# Side-chain swaps in a nanobody against a Paucidesulfovibrio response regulator receiver domain

The starting design was a 124-residue nanobody that set all three CDR loops against the helices and terminal stretches of its target, a response regulator receiver domain-containing protein from Paucidesulfovibrio. Every structure and binding outcome here was predicted by a model, not measured.

Target: MNRNEIMILIVDRNPHVREFLGREFRSRGFGICAAGSAEAMRCRLASSTRPDLVILDPDLPPYGEDALLGELCSAHPDLPLVLHGHGVGDYSCPGPGVIELVEKSGRTDALGAAVDRALWRASRRTDAL

Starting nanobody: QVQLVESVGGLVQPGDSLRLSCAASGPSSSIIVWAWFRQVPGKEREFVSHIFITGTTEYADSVEGRFTISRDSAKRTVYLQMNTLAPEDTAAYYCAADTLPRDRGPSLSFDASWGQGTLVTVSS

Backbone model:
């Protein structure tokens, strides 16, 4: 599939957060899709139009936070993740995946910077030292 | 692969301003970072500025406050506004772009695309 937009999947149980972030990033020229559950997320990730980046609040019932993150990192190691939640500072991706951590605050400046870093790190994962 | 073409540079006086541009052509691609670098003959190429897809900017200490990076996504063009130019700014200026491929694999590798460079000379 050849498209010009960078596609972001927003995964958050709160529909207001999905709507707010969708509007904010769409206004910056991103393509946006959203998921309110782990099942919806998996459906989006299995689709023919796979996202380029996921913004995830890992508090997504019924699954525990570690299990969901582990699933993403193992099944989609080439997919950069931005964790956007409360108390997310201790998370890490097992393996070589790109992960950025952002505390929810109601502002999008830190989240936008994390999206930039995640995409750039993903574009340079095989850098020579 | 994206092809980058810089504008013509120039010969200017100390204190002058100059604006460089760099346009991307070729197959559709998602540019996630635009950058400017410069190189003085006999020295290593040095970072000047980045602008990221969300609009976030970064500058080298030597140019911060004097240079401004911007972009026009519709024209697939990045700009470098250089104000208060000094002889120390004399260099070949290069634009660069990083892209994100659409087809994925477990081991993705992205090479930056580079322009051919354009000479800016600041003299008294």
């Amino acid at each position: 599939m050849n498209r010009n937009e960078i596609m972001i999947l927003i995964v958050d149980r709160n529909p207001h957060v999905r709507e707010f972030l969708g509007r904010e990033f769409r206004s910056r020229g991103f393509g946006i899709c959203a998921a309110g559950s782990a099942e919806a997320m998996r459906c989006r990730l299995a689709s023919s139009t796979r996202p380029d980046l996921v913004i995830l609040d890992p508090d997504l019932p019924p699954y525990g936070e570690d299990a969901l993150l582990g699933e993403l990192c193992s099944a989609h190691p080439d997919l950069p993740l931005v964790l956007h939640g409360h108390g997310v500072g201790d998370y890490s991706c097992p393996g070589p995946g790109v992960i950025e951590l952002v505390e929810k605050s109601g502002r999008t400046d830190a989240l936008g910077a994390a999206v930039d870093r995640a995409l750039w790190r993903a574009s340079r994962r095989t850098d020579a030292l | 692969q994206v092809q980058l073409v810089e504008s013509v540079g120039g010969l200017v006086q100390p204190g002058d301003s100059l604006r460089l541009s760099c346009a991307a052509s070729g197959p559709s691609s998602s540019i996630i970072v635009w950058a400017w670098f410069r190189q003085v003959p006999g020295k290593e190429r040095e970072f000047v500025s980045h602008i990221f897809i969300t609009g976030t900017t970064e500058y080298a200490d030597s140019v911060e406050g004097r240079f401004t990076i911007s972009r026009d996504s519709a024209k697939r063009t990045v700009y470098l506004q250089m104000n208060t130019l000094a002889p120390e700014d004399t260099a070949a200026y290069y634009c660069a772009a990083d892209t994100l491929p659409r087809d994925r694999g477990p081991s993705l590798s992205f090479d930056a695309s580079w322009g051919q460079g354009t000479l800016v000379t600041v003299s008294s």

Numbering is sequential along each chain, with no antibody scheme. CDR1 lay over target N4, I6 and W120, CDR2 covered target F30, D116 and W120, and CDR3 reached target I6, D52, S123 and R124. Each mutant was made from the best design so far, which I call the template.

## CDR1 and CDR3 around target I6 and S123

The first swap was I32T in CDR1, where isoleucine had packed against target I6, L119, W120 and S123. Against the template, the predicted advantage went to the template by a wide margin. The mutant had no reliable pose. Threonine keeps the branched shape but is smaller and polar, probably a poor match for this greasy patch.

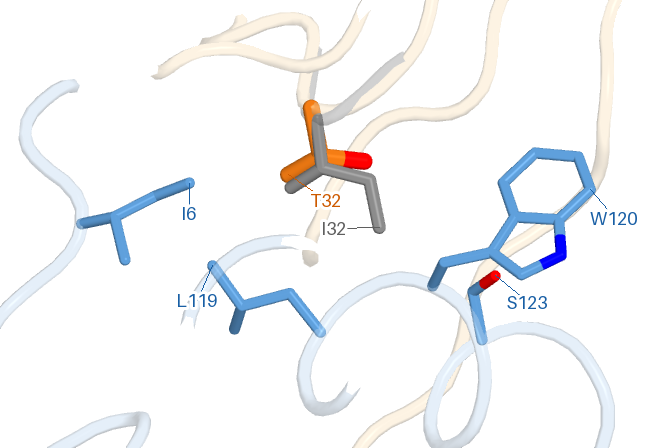
I32T beside target I6, L119, W120 and S123, with the old side chain gray, the new one orange and target residues blue. In every panel, a dashed line is a polar contact in that particular model; some don't hold up in repeat predictions, and the text doesn't count them.

F110S replaced a CDR3 ring that only grazed target S123. The modelled complex was about as tight as the template's. Serine brushed target S123 and R124, and binder L100 picked up target L119. The ring apparently contributed little in this pose.

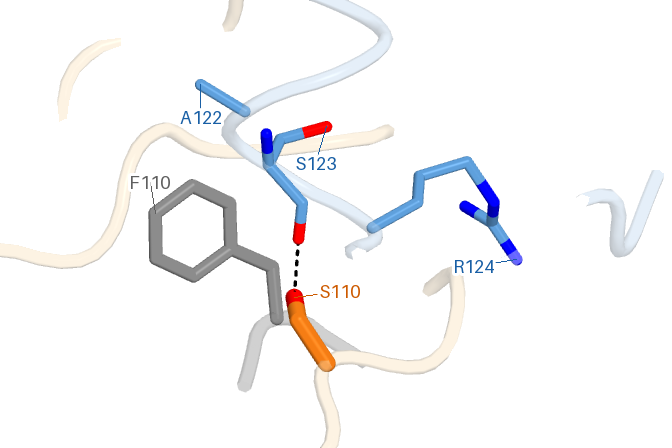
F110S near target A122, S123 and R124.

L100K changed a CDR3 leucine resting on target I6, D52 and S123. This mutant was predicted to bind far more weakly, and no convincing placement emerged. A lysine near target D52 looks attractive, but the cost of burying charge beside target I6 may have dominated.

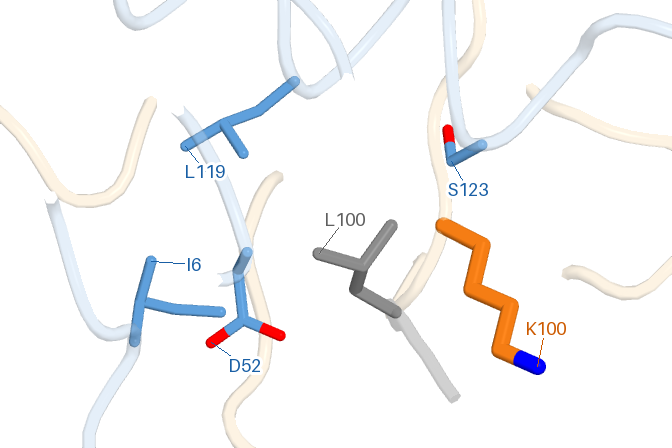
L100K laid onto the template's pose, with target I6, D52, L119 and S123.

## The helix face at target D116 and W120, and its surroundings

I32F and F52L came together. Binder I32 had filled the patch at target I6, L119, W120 and S123, while F52 in CDR2 lay on target D116 and W120. Predicted affinity was badly compromised. With two swaps and no dependable pose, I could not separate crowding at position 32 from loss of the ring at 52.

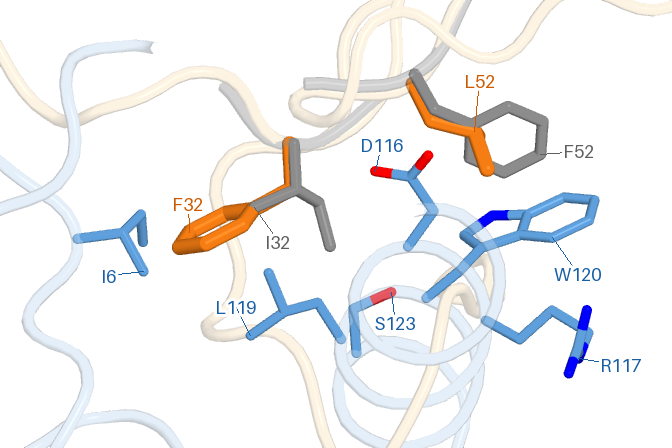
I32F and F52L laid onto the template's pose, with target I6, D116, L119 and W120.

Next, F52I alone replaced that ring against target D116 and W120. Modelled binding was greatly diminished, and the nanobody found no clear position. Isoleucine is also hydrophobic, so the flat shape of phenylalanine probably mattered.

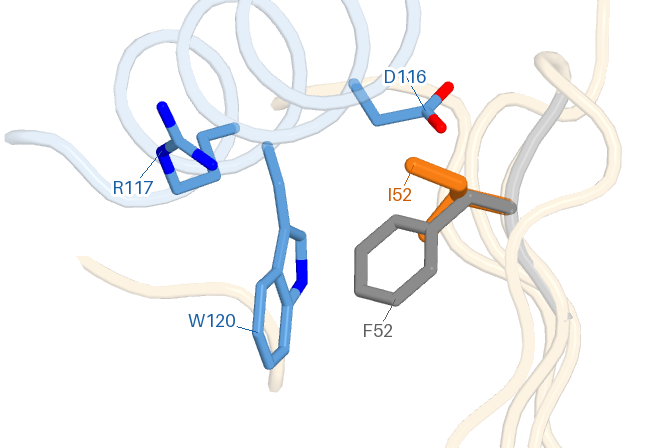
F52I laid onto the template's pose, with target D116, R117 and W120.

I53T and L100Y changed the CDR2 isoleucine on target I6 and F30 and the CDR3 leucine on target I6, D52 and S123. The prediction strongly favored the template. There was no trustworthy pose to inspect. Both swaps brought a hydroxyl toward a nonpolar surface, and either could have been responsible.

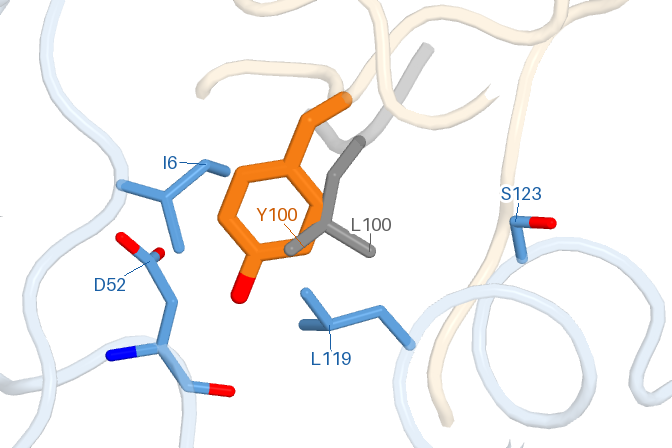
L100Y from the double mutant, laid onto the template's pose, with target I6, D52, L119 and S123.

F52Y added just a hydroxyl to the ring lying on target D116 and W120. The complex was predicted to be much looser, with its arrangement left uncertain. Aromaticity was evidently not enough; perhaps the hydroxyl had no room or no partner.

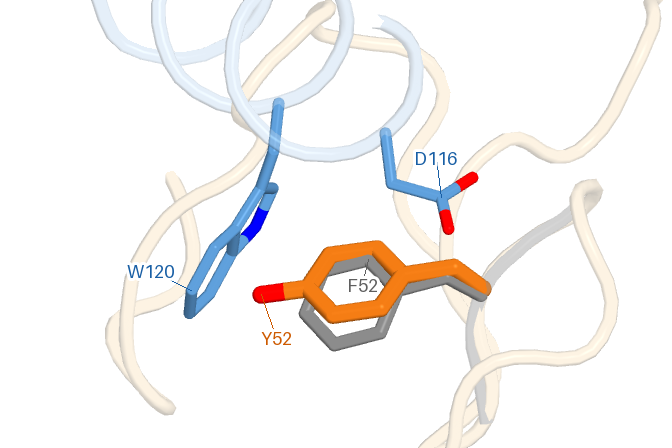
F52Y laid onto the template's pose, with target D116 and W120.

F110M revisited the ring that skimmed target S123. Mutant and template were expected to bind about the same. M110 hydrogen-bonded through its backbone to target T126, binder V33 and D98 reached target L129, and binder L100 met target L119. Binder D98 lost its salt bridge to target R124, so gains and losses may have cancelled.

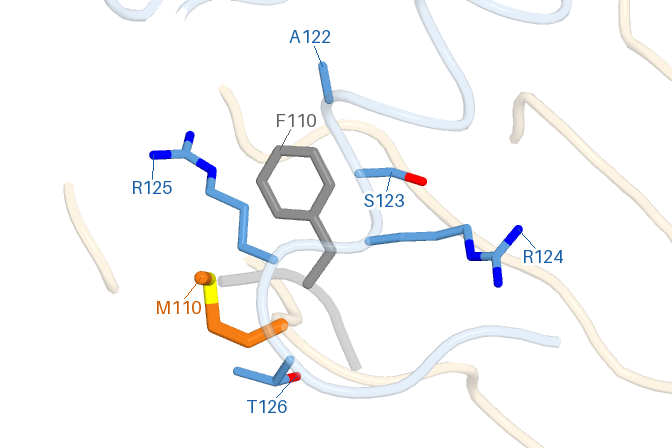
F110M beside the target stretch from A122 to T126.

L100E put an acid in place of the leucine on target I6, D52 and S123. Predicted affinity fell sharply, and no credible pose remained. Repulsion from target D52 was possible, but since lysine had also fared badly, losing a nonpolar contact was the simpler explanation.

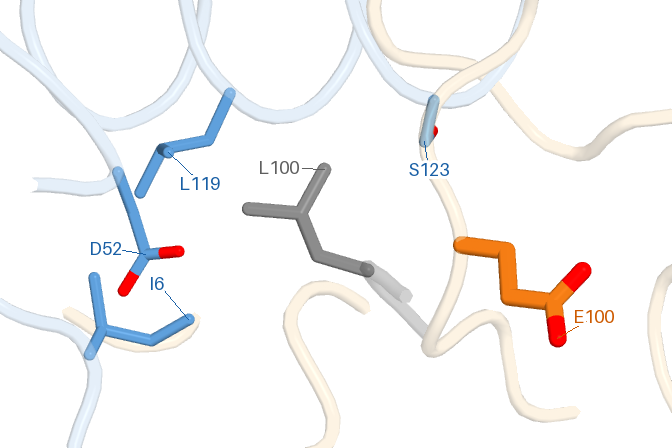
L100E laid onto the template's pose, with target I6, D52, L119 and S123.

F52P put proline where the ring had covered target D116 and W120. Computed binding was much reduced, without a well-defined complex. Proline offers little surface and restricts the backbone. Together with isoleucine and tyrosine, it suggested a close fit specific to phenylalanine.

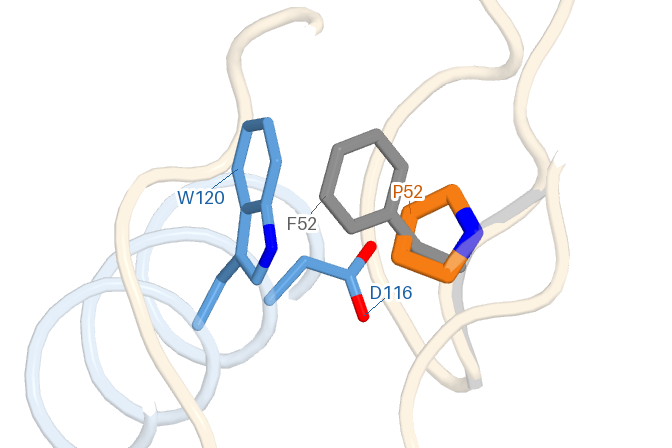
F52P laid onto the template's pose, with target D116 and W120.

## CDR2 at target F30

I53R replaced the isoleucine packed on target I6 and F30. The template had the predicted edge. The pose shifted, with R53 lying on target F30 and hydrogen-bonding to the backbone of target G29. Binder T54 reached target R28, and binder R104 formed a salt bridge with target D52. However, binder S30 lost its hold on target N4 and I6, and T54 lost its backbone bond to target D116. Those losses, or a charge on a nonpolar patch, probably outweighed the gains.

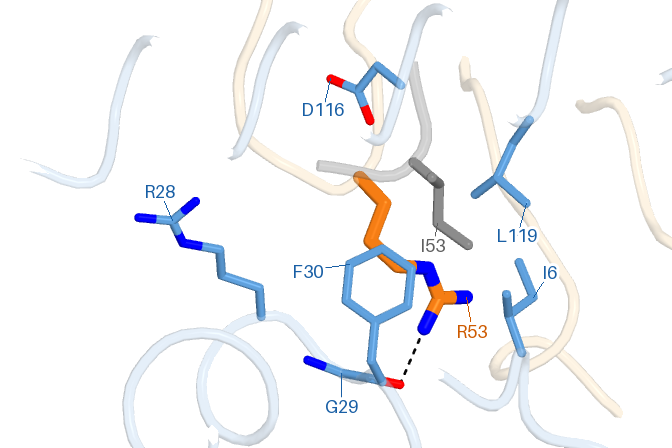
I53R among target I6, R28, G29 and F30.

I53M changed the same isoleucine on target I6 and F30. The complex was predicted to be much tighter, and this mutant became the template. The pose shifted here too. M53 packed on target F30, binder T54 met target R28, and binder F37 and H50 engaged target L129 through packing and a hydrogen bond to its backbone, respectively. Binder S30 came off target I6, I32 left target L119, and D98 lost its hydrogen bond to target W120. A flexible, uncharged chain may have kept F30 covered while letting the nanobody settle against the target's tail.

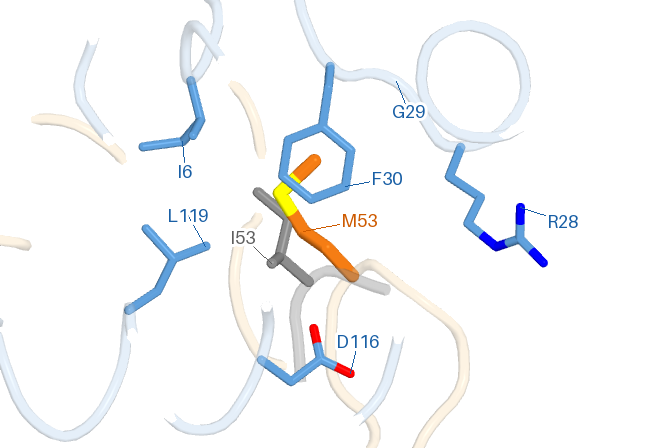
I53M among target I6, R28, G29 and F30.

## Target W120 and the C-terminal tail

I32L and D98R were made together. In the new template, I32 touched target I6, while D98 in CDR3 formed a salt bridge with target R125 and packed on target L129. This mutant was predicted to bind more tightly, and both swaps were carried forward.

L32 packed on target L119 and W120. R98 lay along target W120, R125 and L129 and paired with target D127, despite the nearby positive charge of R125. Binder S30 and F110 gained target I6 and binder A112 gained target L129, while the H50 bond to L129 and F110's contact with R125 disappeared. Better coverage of W120 was a plausible cause, but neither swap was tested alone.

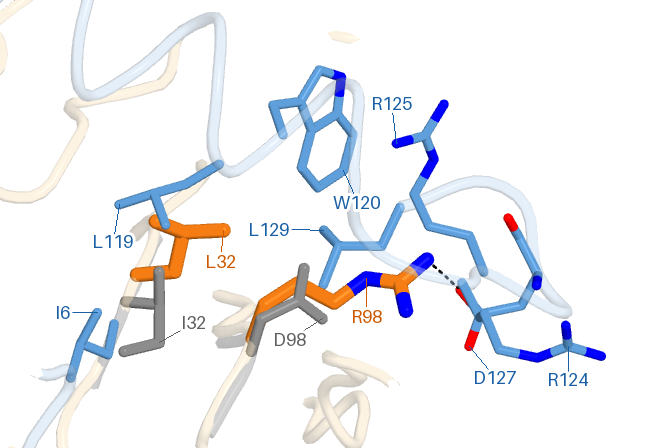
I32L and D98R with target L119, W120, R125, D127 and L129.

V33F enlarged a CDR1 residue that had only light contact with target W120. Predicted affinity dropped, so the template stayed. F33 did pack on W120, and binder M53 gained a backbone bond to target D116. But binder S30 lost target N4 and I6, and M53 lost target G29. The bulky ring may have levered neighboring contacts apart.

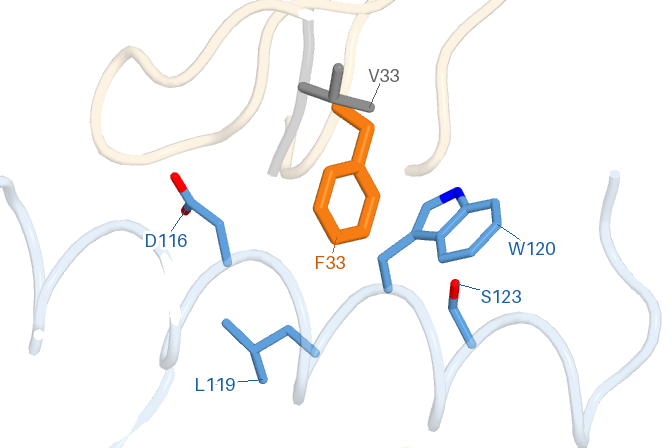
V33F near target D116, L119, W120 and S123.

## The CDR2 turn and the rim

T54A trimmed a threonine that packed on target F25, R28, F30, G112 and D116 and hydrogen-bonded to G112 and D116. Modelled binding was enhanced, making this the template. A54 packed on target F30, G112 and V115, and its backbone bonded to target R28 and D116. The backbones of binder G55 and T56 also gained bonds to D116, and binder S30 met target E5. Binder R98 lost its salt bridge, and binder A96 and A112 left target L129. The smaller side chain probably let the turn sit closer and wrap its backbone around D116.

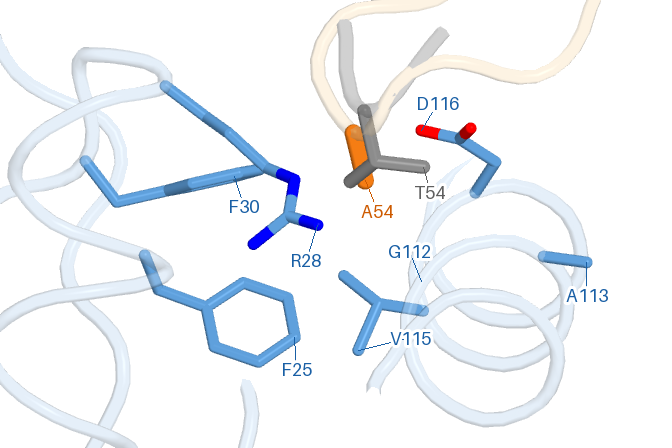
T54A among target R28, F30, G112, V115 and D116.

A112V changed a CDR3 alanine resting on target D127. The prediction was a tie, and the template was kept. V112 touched target L129 instead, and binder M53 gained a backbone bond to target D116. Exchanging one tail contact for another apparently mattered little.

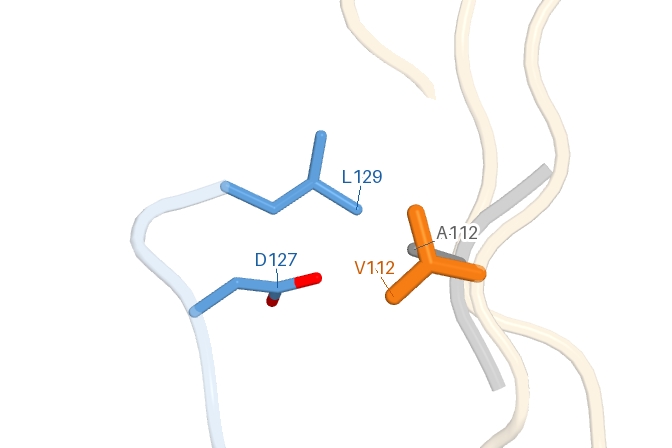
A112V beside target D127 and L129.

S29G and R102H altered a CDR1 serine that just reached target N4 and a CDR3 arginine with no lasting target contact by then. The complex was likely no different in strength, so neither swap was kept. G29 still skimmed N4 and H102 remained unengaged, as suits peripheral positions. Binder R104 came near the like-charged target R3, and binder L32 lost target I6.

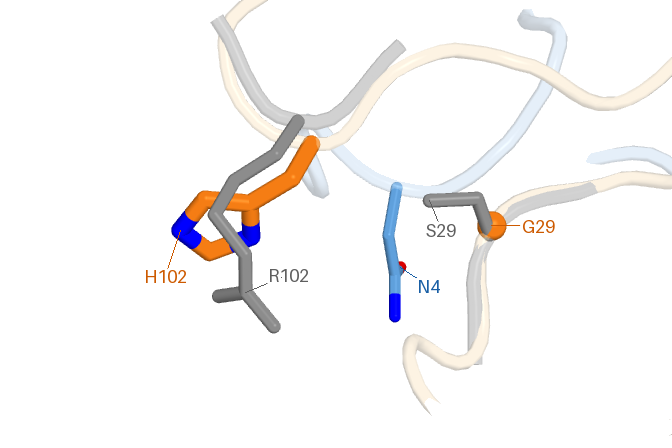
S29G and R102H, with target N4.

## What this target wants

The best design carried I32L, I53M, T54A and D98R. It had a confidently modelled interface and was predicted to bind far better than the start.

Final nanobody: QVQLVESVGGLVQPGDSLRLSCAASGPSSSILVWAWFRQVPGKEREFVSHIFMAGTTEYADSVEGRFTISRDSAKRTVYLQMNTLAPEDTAAYYCAARTLPRDRGPSLSFDASWGQGTLVTVSS

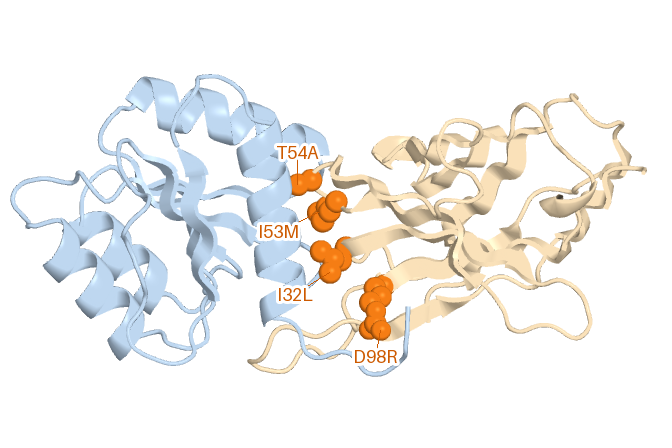
The final complex, with the target pale blue, the binder pale orange and side chains changed from the start as orange spheres.

The predictions favored nonpolar side chains over the target's hydrophobic surface. On the binder, that meant leucine or isoleucine at 32 for target I6, L119 and W120, phenylalanine at 52 against target W120, methionine at 53 on target F30, and leucine at 100 beside target I6. Alanine at 54 was preferred to threonine, with the backbone of binder residues 54 to 56 bonding to target D116.

Around that core, binder S28 and S30 held target N4, binder R104 paired with target D52, and binder L108 lay on target L119 and S123. Binder R98 spanned target W120 and the tail, though its own contribution was never isolated. Binder positions 29, 102, 110 and 112 tolerated the swaps tried, though 110 was only tested before the pose shifted.

The predictions argued against threonine at 32, a bulky ring at 33, arginine at 53, either charge at 100, and every replacement tried for F52, even tyrosine.